Researcher: The target is a bacterial DUF192 domain-containing protein.

Target sequence: MILRNSRTGAALAVRVERASTVLGRTRGLLGRSGLPQGEALLLEPCASIHTLFMRFPIDAVFLSRELLVVRAISALRPWRATRFHRGAAMAVELPEGTLARTGTREGDLLELEV

Starting binder: EEEEEEEDDDDYIVLDDGGPEEREKFKKLKEKIVEEFLKLLKKIKNKSKKEKKEEFKKYRSKFEEEMEEEGFSDAKREAFRLILDNMRLMLVQ

Predicted complex (target, then binder):
Amino acid sequence: MILRNSRTGAALAVRVERASTVLGRTRGLLGRSGLPQGEALLLEPCASIHTLFMRFPIDAVFLSRELLVVRAISALRPWRATRFHRGAAMAVELPEGTLARTGTREGDLLELEV
Amino acid sequence: EEEEEEEDDDDYIVLDDGGPEEREKFKKLKEKIVEEFLKLLKKIKNKSKKEKKEEFKKYRSKFEEEMEEEGFSDAKREAFRLILDNMRLMLVQ
């Protein structure tokens, strides 16, 4: 799956991994030394994420069911937990710097491509 | 002193306070919450939506009591509540 910003045309990720199981959602990126460029982790349903026990920062977006960016967080450092975002149906964890590189911000519409 | 960053709504809680022992205790409790949630899901698999909500309330109350007994900071307690709120989303299928 490819995640793309409709407004800018830029790909946020070209390999999106779904973490839809309870275990997958609770583990997230735990134990990893990094998240490779072009990869992303999709958490659904999700309205809050945490970076507990991580060793690297990430970028994150919270999306509505229509893939509208409800909230965008750049460089979320380890040992953080986000607030609960009532408008969010899912969250995407991204390599640090992805939001800046793609020009992605709140209110943007994203696309998921097979 | 000087206002440094505070420009926008930062939607996160900073949790890296305390020492290594408090962080390890927090990690252990989070692992227990996840383990017990998986057991809860198996227990309530064939129960009604109402019964699932009742069982989750009991599960949640148990961990809220443990969090108070452990003496975690307000920030860490709020993080646990957010984790529990997020888990509740998976009960409604």

Modeller: All structures and changes in binding here are computed predictions, not measurements.

Researcher: The first step is N to R at position 86, in the binder's third helix. The asparagine rests against target C46 and hydrogen-bonds to the backbone of A47 and S48. What happens?

Modeller: The replacement is computed to be strongly unfavorable, leaving no reliable bound pose. Arginine is probably too long to reproduce the short amide's bonds to that loop. The starting design remains the parent, the design each step builds on.

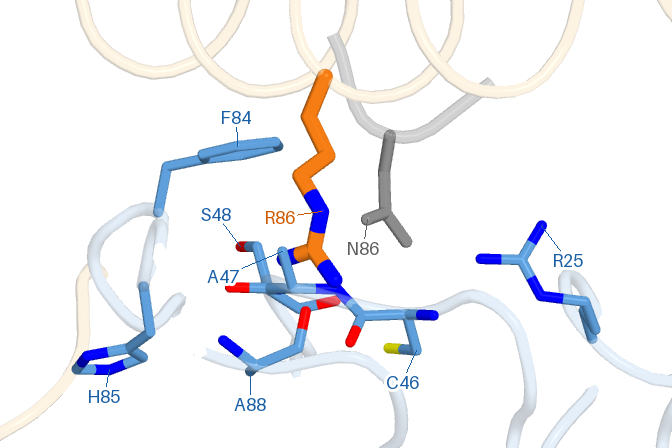
N to R at position 86, overlaid on the parent's pose near target C46, A47 and S48, with the old side chain gray, the new one orange and target residues blue. Throughout, dashed lines are the polar contacts of just the one model drawn; the description keeps to bonds found in a majority of the models.

Researcher: What about D to E at position 10, a binder loop residue with no lasting target contact?

Modeller: That is computed to be neutral, so the parent stays. Glutamate keeps the charge and likewise finds no steady partner.

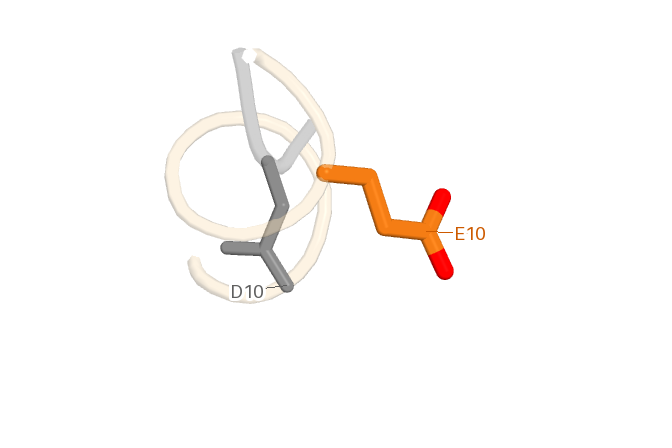
D to E at position 10, with no target residue close enough to show.

Researcher: Next come E to D at position 4 and K to R at position 27. The loop glutamate has no steady contact, while the lysine, in the first helix, lies against target F53.

Modeller: Together they are computed to be favorable, and both enter the parent. Binder D4 stays free and R27 still meets F53. Arginine's flat, charged tip may suit the aromatic ring, but neither replacement can be credited alone.

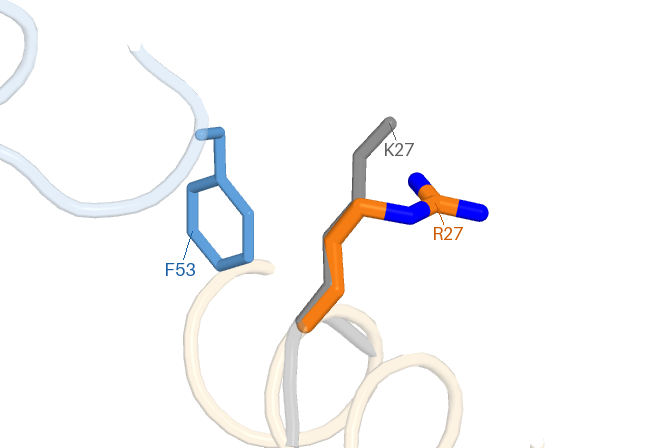
K to R at position 27, beside target F53.

Researcher: And L to F at position 89? This third-helix leucine contacts target P45, C46 and F84.

Modeller: It is computed to be unfavorable, and leucine stays. The ring adds target A47, but binder D11, L38 and M90 lose their packing against I73, V22 and T26, respectively. Despite a new salt bridge from binder D10 to target R71, fitting the ring may unsettle the wider interface.

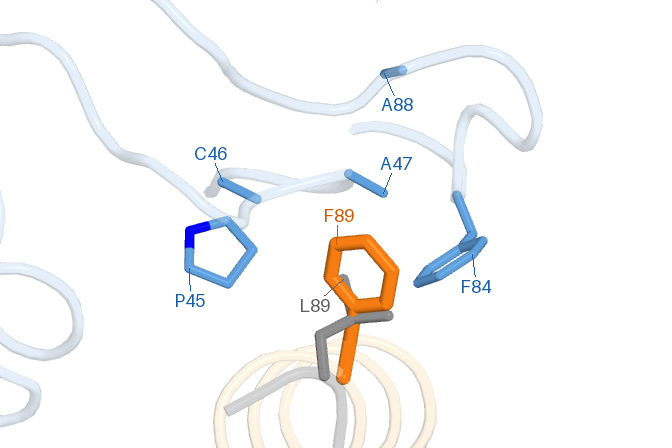
L to F at position 89, among target P45, C46, A47 and F84.

Researcher: On the same helix, the aspartate touches target F84. How does D to F at position 85 fare?

Modeller: This one is computed to be unfavorable and is dropped. The new ring meets F84, but binder L89 loses target C46 and F84, suggesting that the added bulk displaces a useful neighbor.

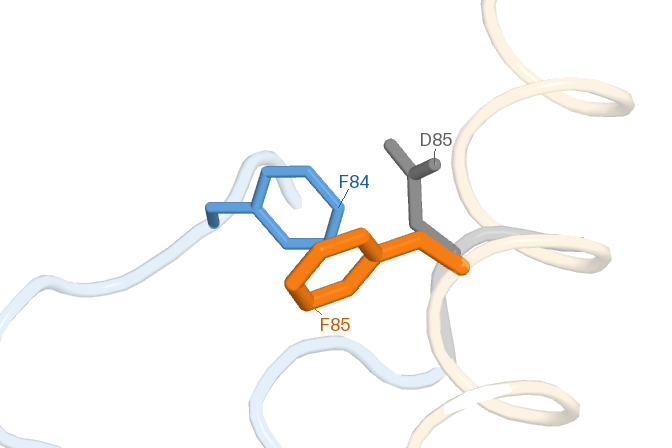
D to F at position 85, beside target F84.

Researcher: What of N to I at position 86? In this parent the asparagine contacts target C46 and S48 and bonds to the A47 and S48 backbone.

Modeller: Isoleucine is computed to be highly unfavorable, with no dependable pose, so asparagine stays. A hydrocarbon side chain cannot make those hydrogen bonds, which likely explains the loss.

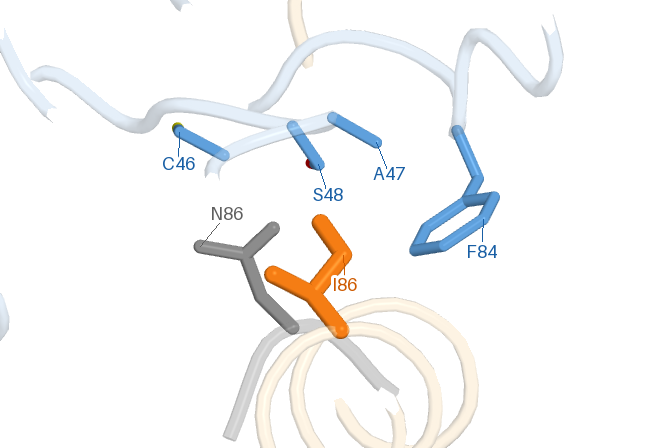
N to I at position 86, overlaid on the parent's pose near target C46, A47 and S48.

Researcher: Now I to V at position 13, in the binder's strand, where the backbone pairs with target A81?

Modeller: The step is computed to be unfavorable, and the parent stands. Valine keeps the backbone bond and also packs against A81, while binder M90 shifts from target T26 to V22. These contacts don't clearly explain the result.

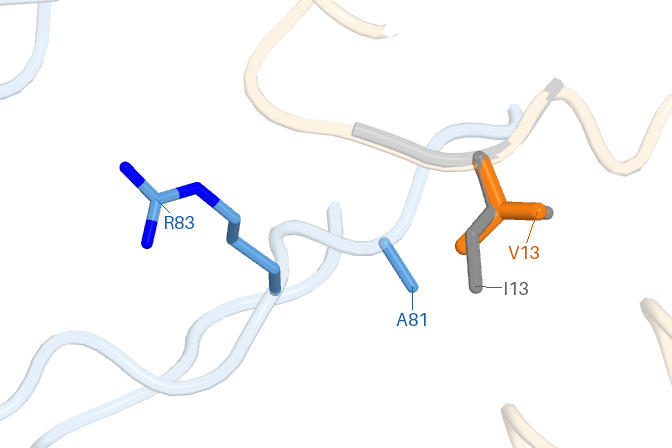
I to V at position 13, near target A81 and R83.

Researcher: Further along that strand is L to V at position 15. The leucine touches target L52 and W79, and its backbone bonds to W79.

Modeller: Computed to be favorable, this becomes the parent. Valine preserves those interactions, and binder Y12, I13 and R23 gain target I73, A81 and F53, respectively. A compact, beta-branched side chain suits strands and may let this one settle closer.

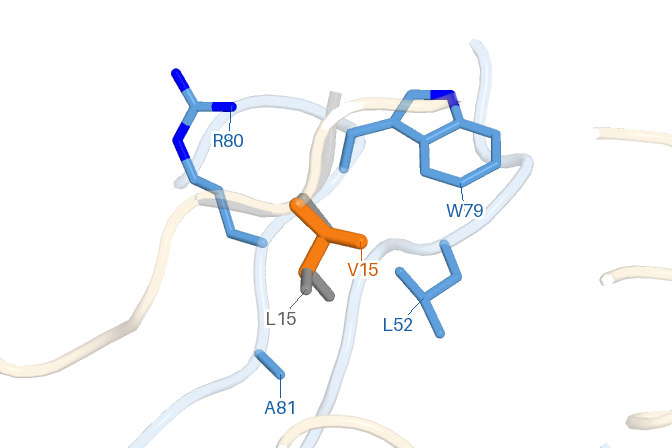
L to V at position 15, near target L52, W79, R80 and A81.

Researcher: How about N to Q at position 86, where asparagine still bonds to the target's A47 and S48 backbone?

Modeller: Glutamine is computed to be very unfavorable, gives no trustworthy pose and is discarded. It retains the amide but is a carbon longer. Taken with arginine and isoleucine, this suggests the site needs both hydrogen bonding and the right reach.

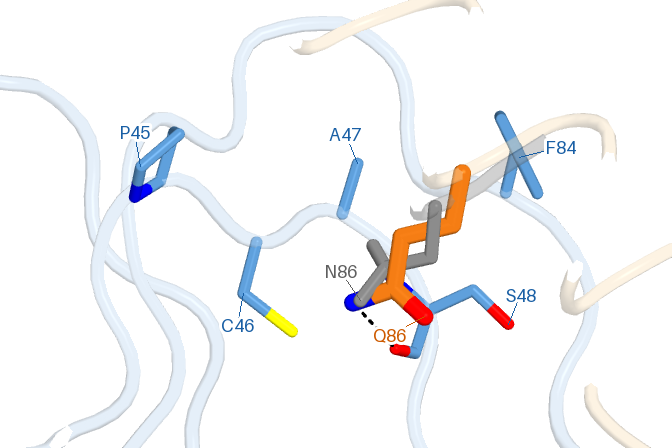
N to Q at position 86, near target C46, A47 and S48.

Researcher: Consider D to M at position 17 with A to V at position 79. The loop aspartate touches target W79, and the third-helix alanine only grazes target L52 and A81.

Modeller: The pair is computed to be unfavorable, so neither is kept. Methionine adds target F53, and valine remains peripheral. Binder V15 and F26 lose target W79, and binder Y12 loses I73. Disturbed packing around the tryptophan may be responsible, though either replacement could cause it.

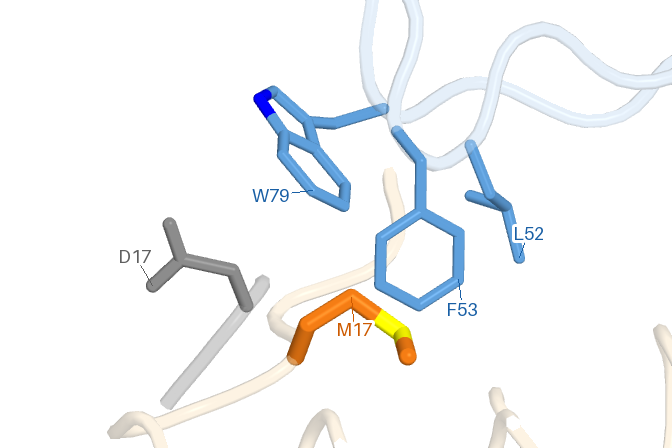
D to M at position 17, near target L52, F53 and W79.

Researcher: What does L to F at position 89 do in the current parent, where leucine contacts target P45, C46, A47 and F84?

Modeller: Here it is computed to be favorable and is carried forward. Phenylalanine keeps those partners, and binder M90 gains P45. The parent differs from the earlier attempt only by V15, so the strand's fit may determine whether the ring is accommodated.

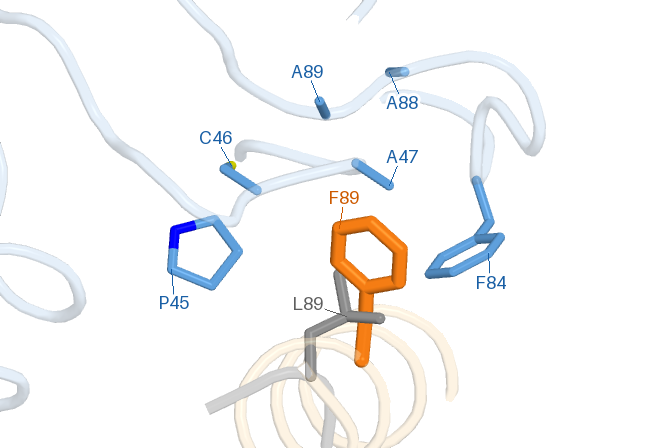
L to F at position 89, among target P45, C46, A47 and F84.

Researcher: And L to W at position 82? That third-helix leucine sits against target A81 and R83.

Modeller: Tryptophan is computed to be strongly unfavorable and is rejected. It adds target T82, but binder I13 loses its packing against A81. The large ring may crowd the paired strands.

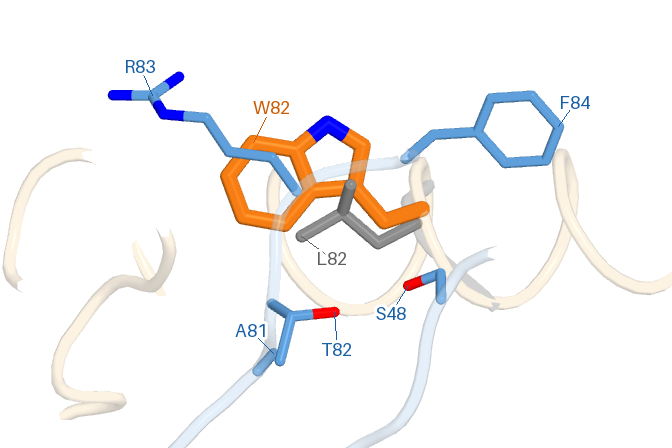
L to W at position 82, near target A81, T82 and R83.

Researcher: In the first helix, phenylalanine covers target V22. What follows from F to L at position 37?

Modeller: The change is computed to be very unfavorable, so phenylalanine stays. Leucine reaches target V22 and T26, but binder V34 loses T26 and L38 loses V22. The ring may hold this helix in position against the target's helix.

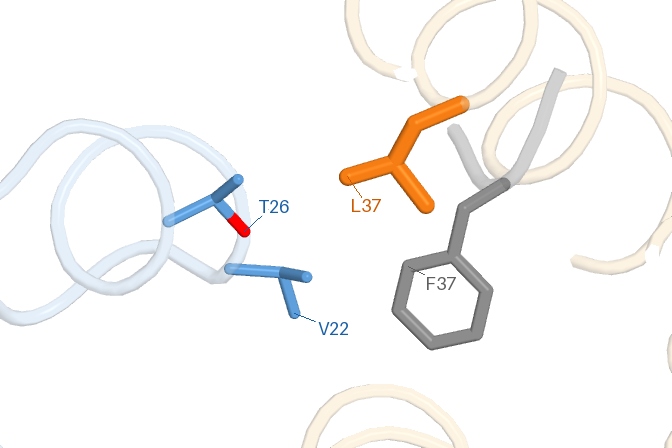
F to L at position 37, beside target V22 and T26.

Researcher: Take V to F at position 15 with Q to N at position 93. The valine contacts target L52 and W79 and pairs with the W79 backbone, while the terminal glutamine touches target P45.

Modeller: The combination is computed to be highly unfavorable, yields no reliable pose and is dropped. A ring may overfill the space beside the strand, but the shortened terminal residue could contribute.

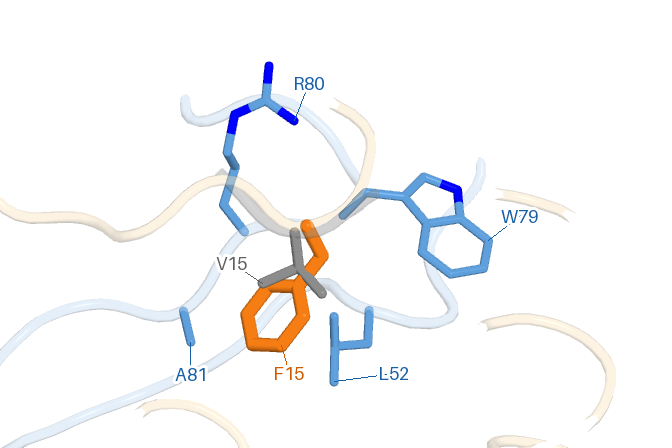
V to F at position 15, near target L52 and W79.

Researcher: What about V to L at position 15, against the same target L52 and W79, with M to I at position 90? That third-helix methionine touches target R25 and P45.

Modeller: Again no dependable pose emerges: the step is computed to be strongly unfavorable, and the parent holds. Earlier parents tolerated L15, so suspicion falls on the stiffer, branched isoleucine or on combining L15 with the binder's F89. Neither explanation is isolated.

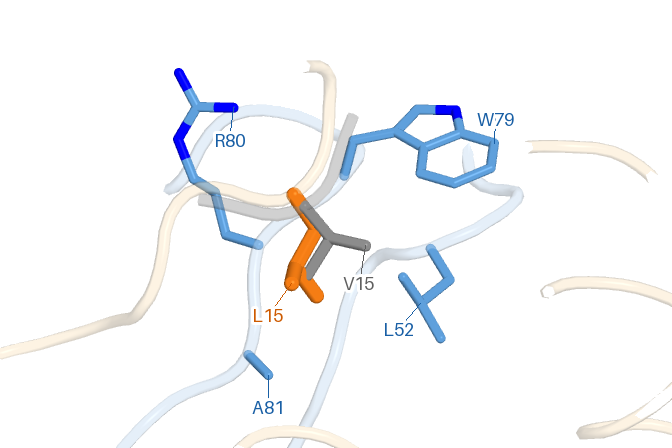
V to L at position 15, near target L52 and W79.

Researcher: How does Y to I at position 12 fare? This strand tyrosine lies across target I73, L76 and R80.

Modeller: It is computed to be unfavorable, and tyrosine remains. Isoleucine keeps those partners, but binder D11 loses target I73 and binder L82 loses A81. The broad ring probably seats the strand better.

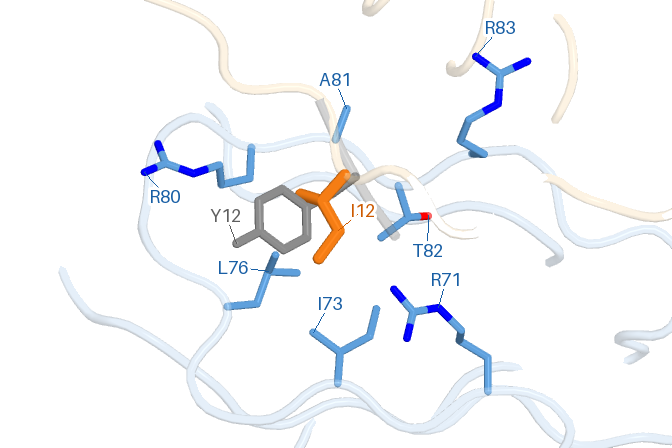
Y to I at position 12, near target I73, L76 and R80.

Researcher: And L to Y at position 41, where the first-helix leucine meets target V22?

Modeller: Tyrosine is computed to be favorable and joins the parent. It still touches V22, perhaps covering it more fully. Binder Y12 gains target T82, K30 gains L52, and D10 forms a backbone hydrogen bond with R83, although binder V34 loses T26.

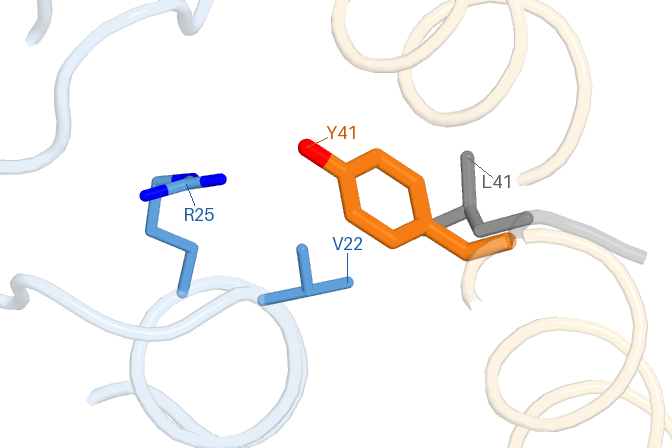
L to Y at position 41, near target V22 and R25.

Researcher: What about D to S at position 9, a loop residue without a steady target partner?

Modeller: The effect is computed to be negligible, so the parent is retained. Serine gains a backbone hydrogen bond with target R83, but such a bond at an exposed edge may simply replace one to water.

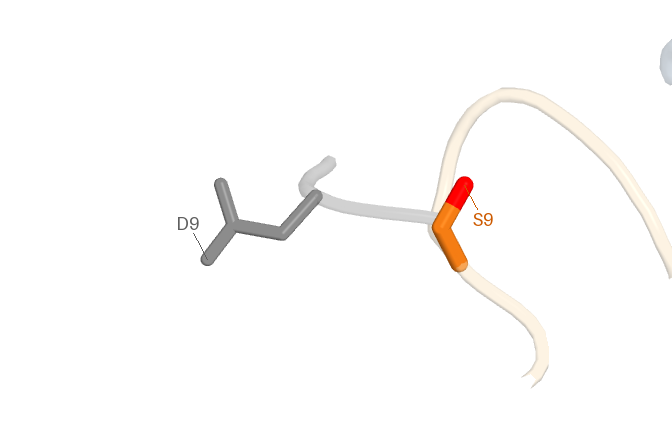
D to S at position 9, with the old binder overlaid on the new pose and no target residue close enough to show.

Researcher: Which design is best overall?

Modeller: The one carrying D4, V15, R27, Y41 and F89. It has a confidently modelled interface and is predicted to bind far better than the start.

Final binder: EEEDEEEDDDDYIVVDDGGPEEREKFRKLKEKIVEEFLKLYKKIKNKSKKEKKEEFKKYRSKFEEEMEEEGFSDAKREAFRLILDNMRFMLVQ

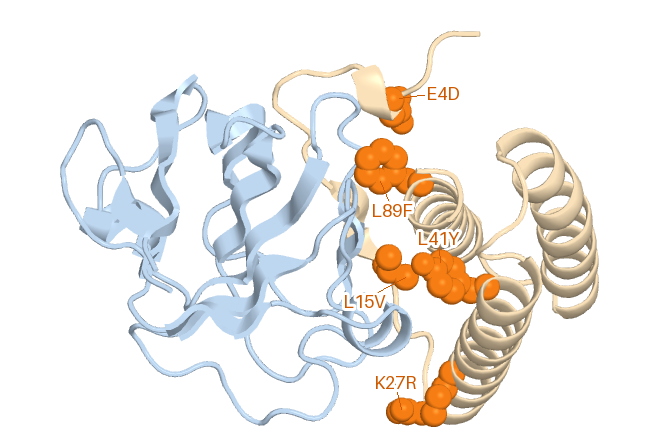
The final complex, with the target pale blue, the binder pale orange and side chains that differ from the start as orange spheres.

Researcher: What does this target want from a binder?

Modeller: The predictions favor a strand whose backbone pairs with target W79, A81 and R83, with aromatic Y12, isoleucine at 13 and compact valine at 15. They especially favor binder N86, whose short amide bonds to the backbone of target A47 and S48.

Around these anchors, they favor aromatic F37 and Y41 over target V22, and F89 by target P45, C46 and F84, though F89 helps only with V15 present. Binder R27 against target F53 is plausible but never isolated.

They disfavor longer or nonpolar residues at binder position 86, large rings at 82 and 85, and smaller side chains at 12, 13 and 37. The loop replacements at 9 and 10 bring no predicted gain, and an added contact offers little when neighbors lose theirs.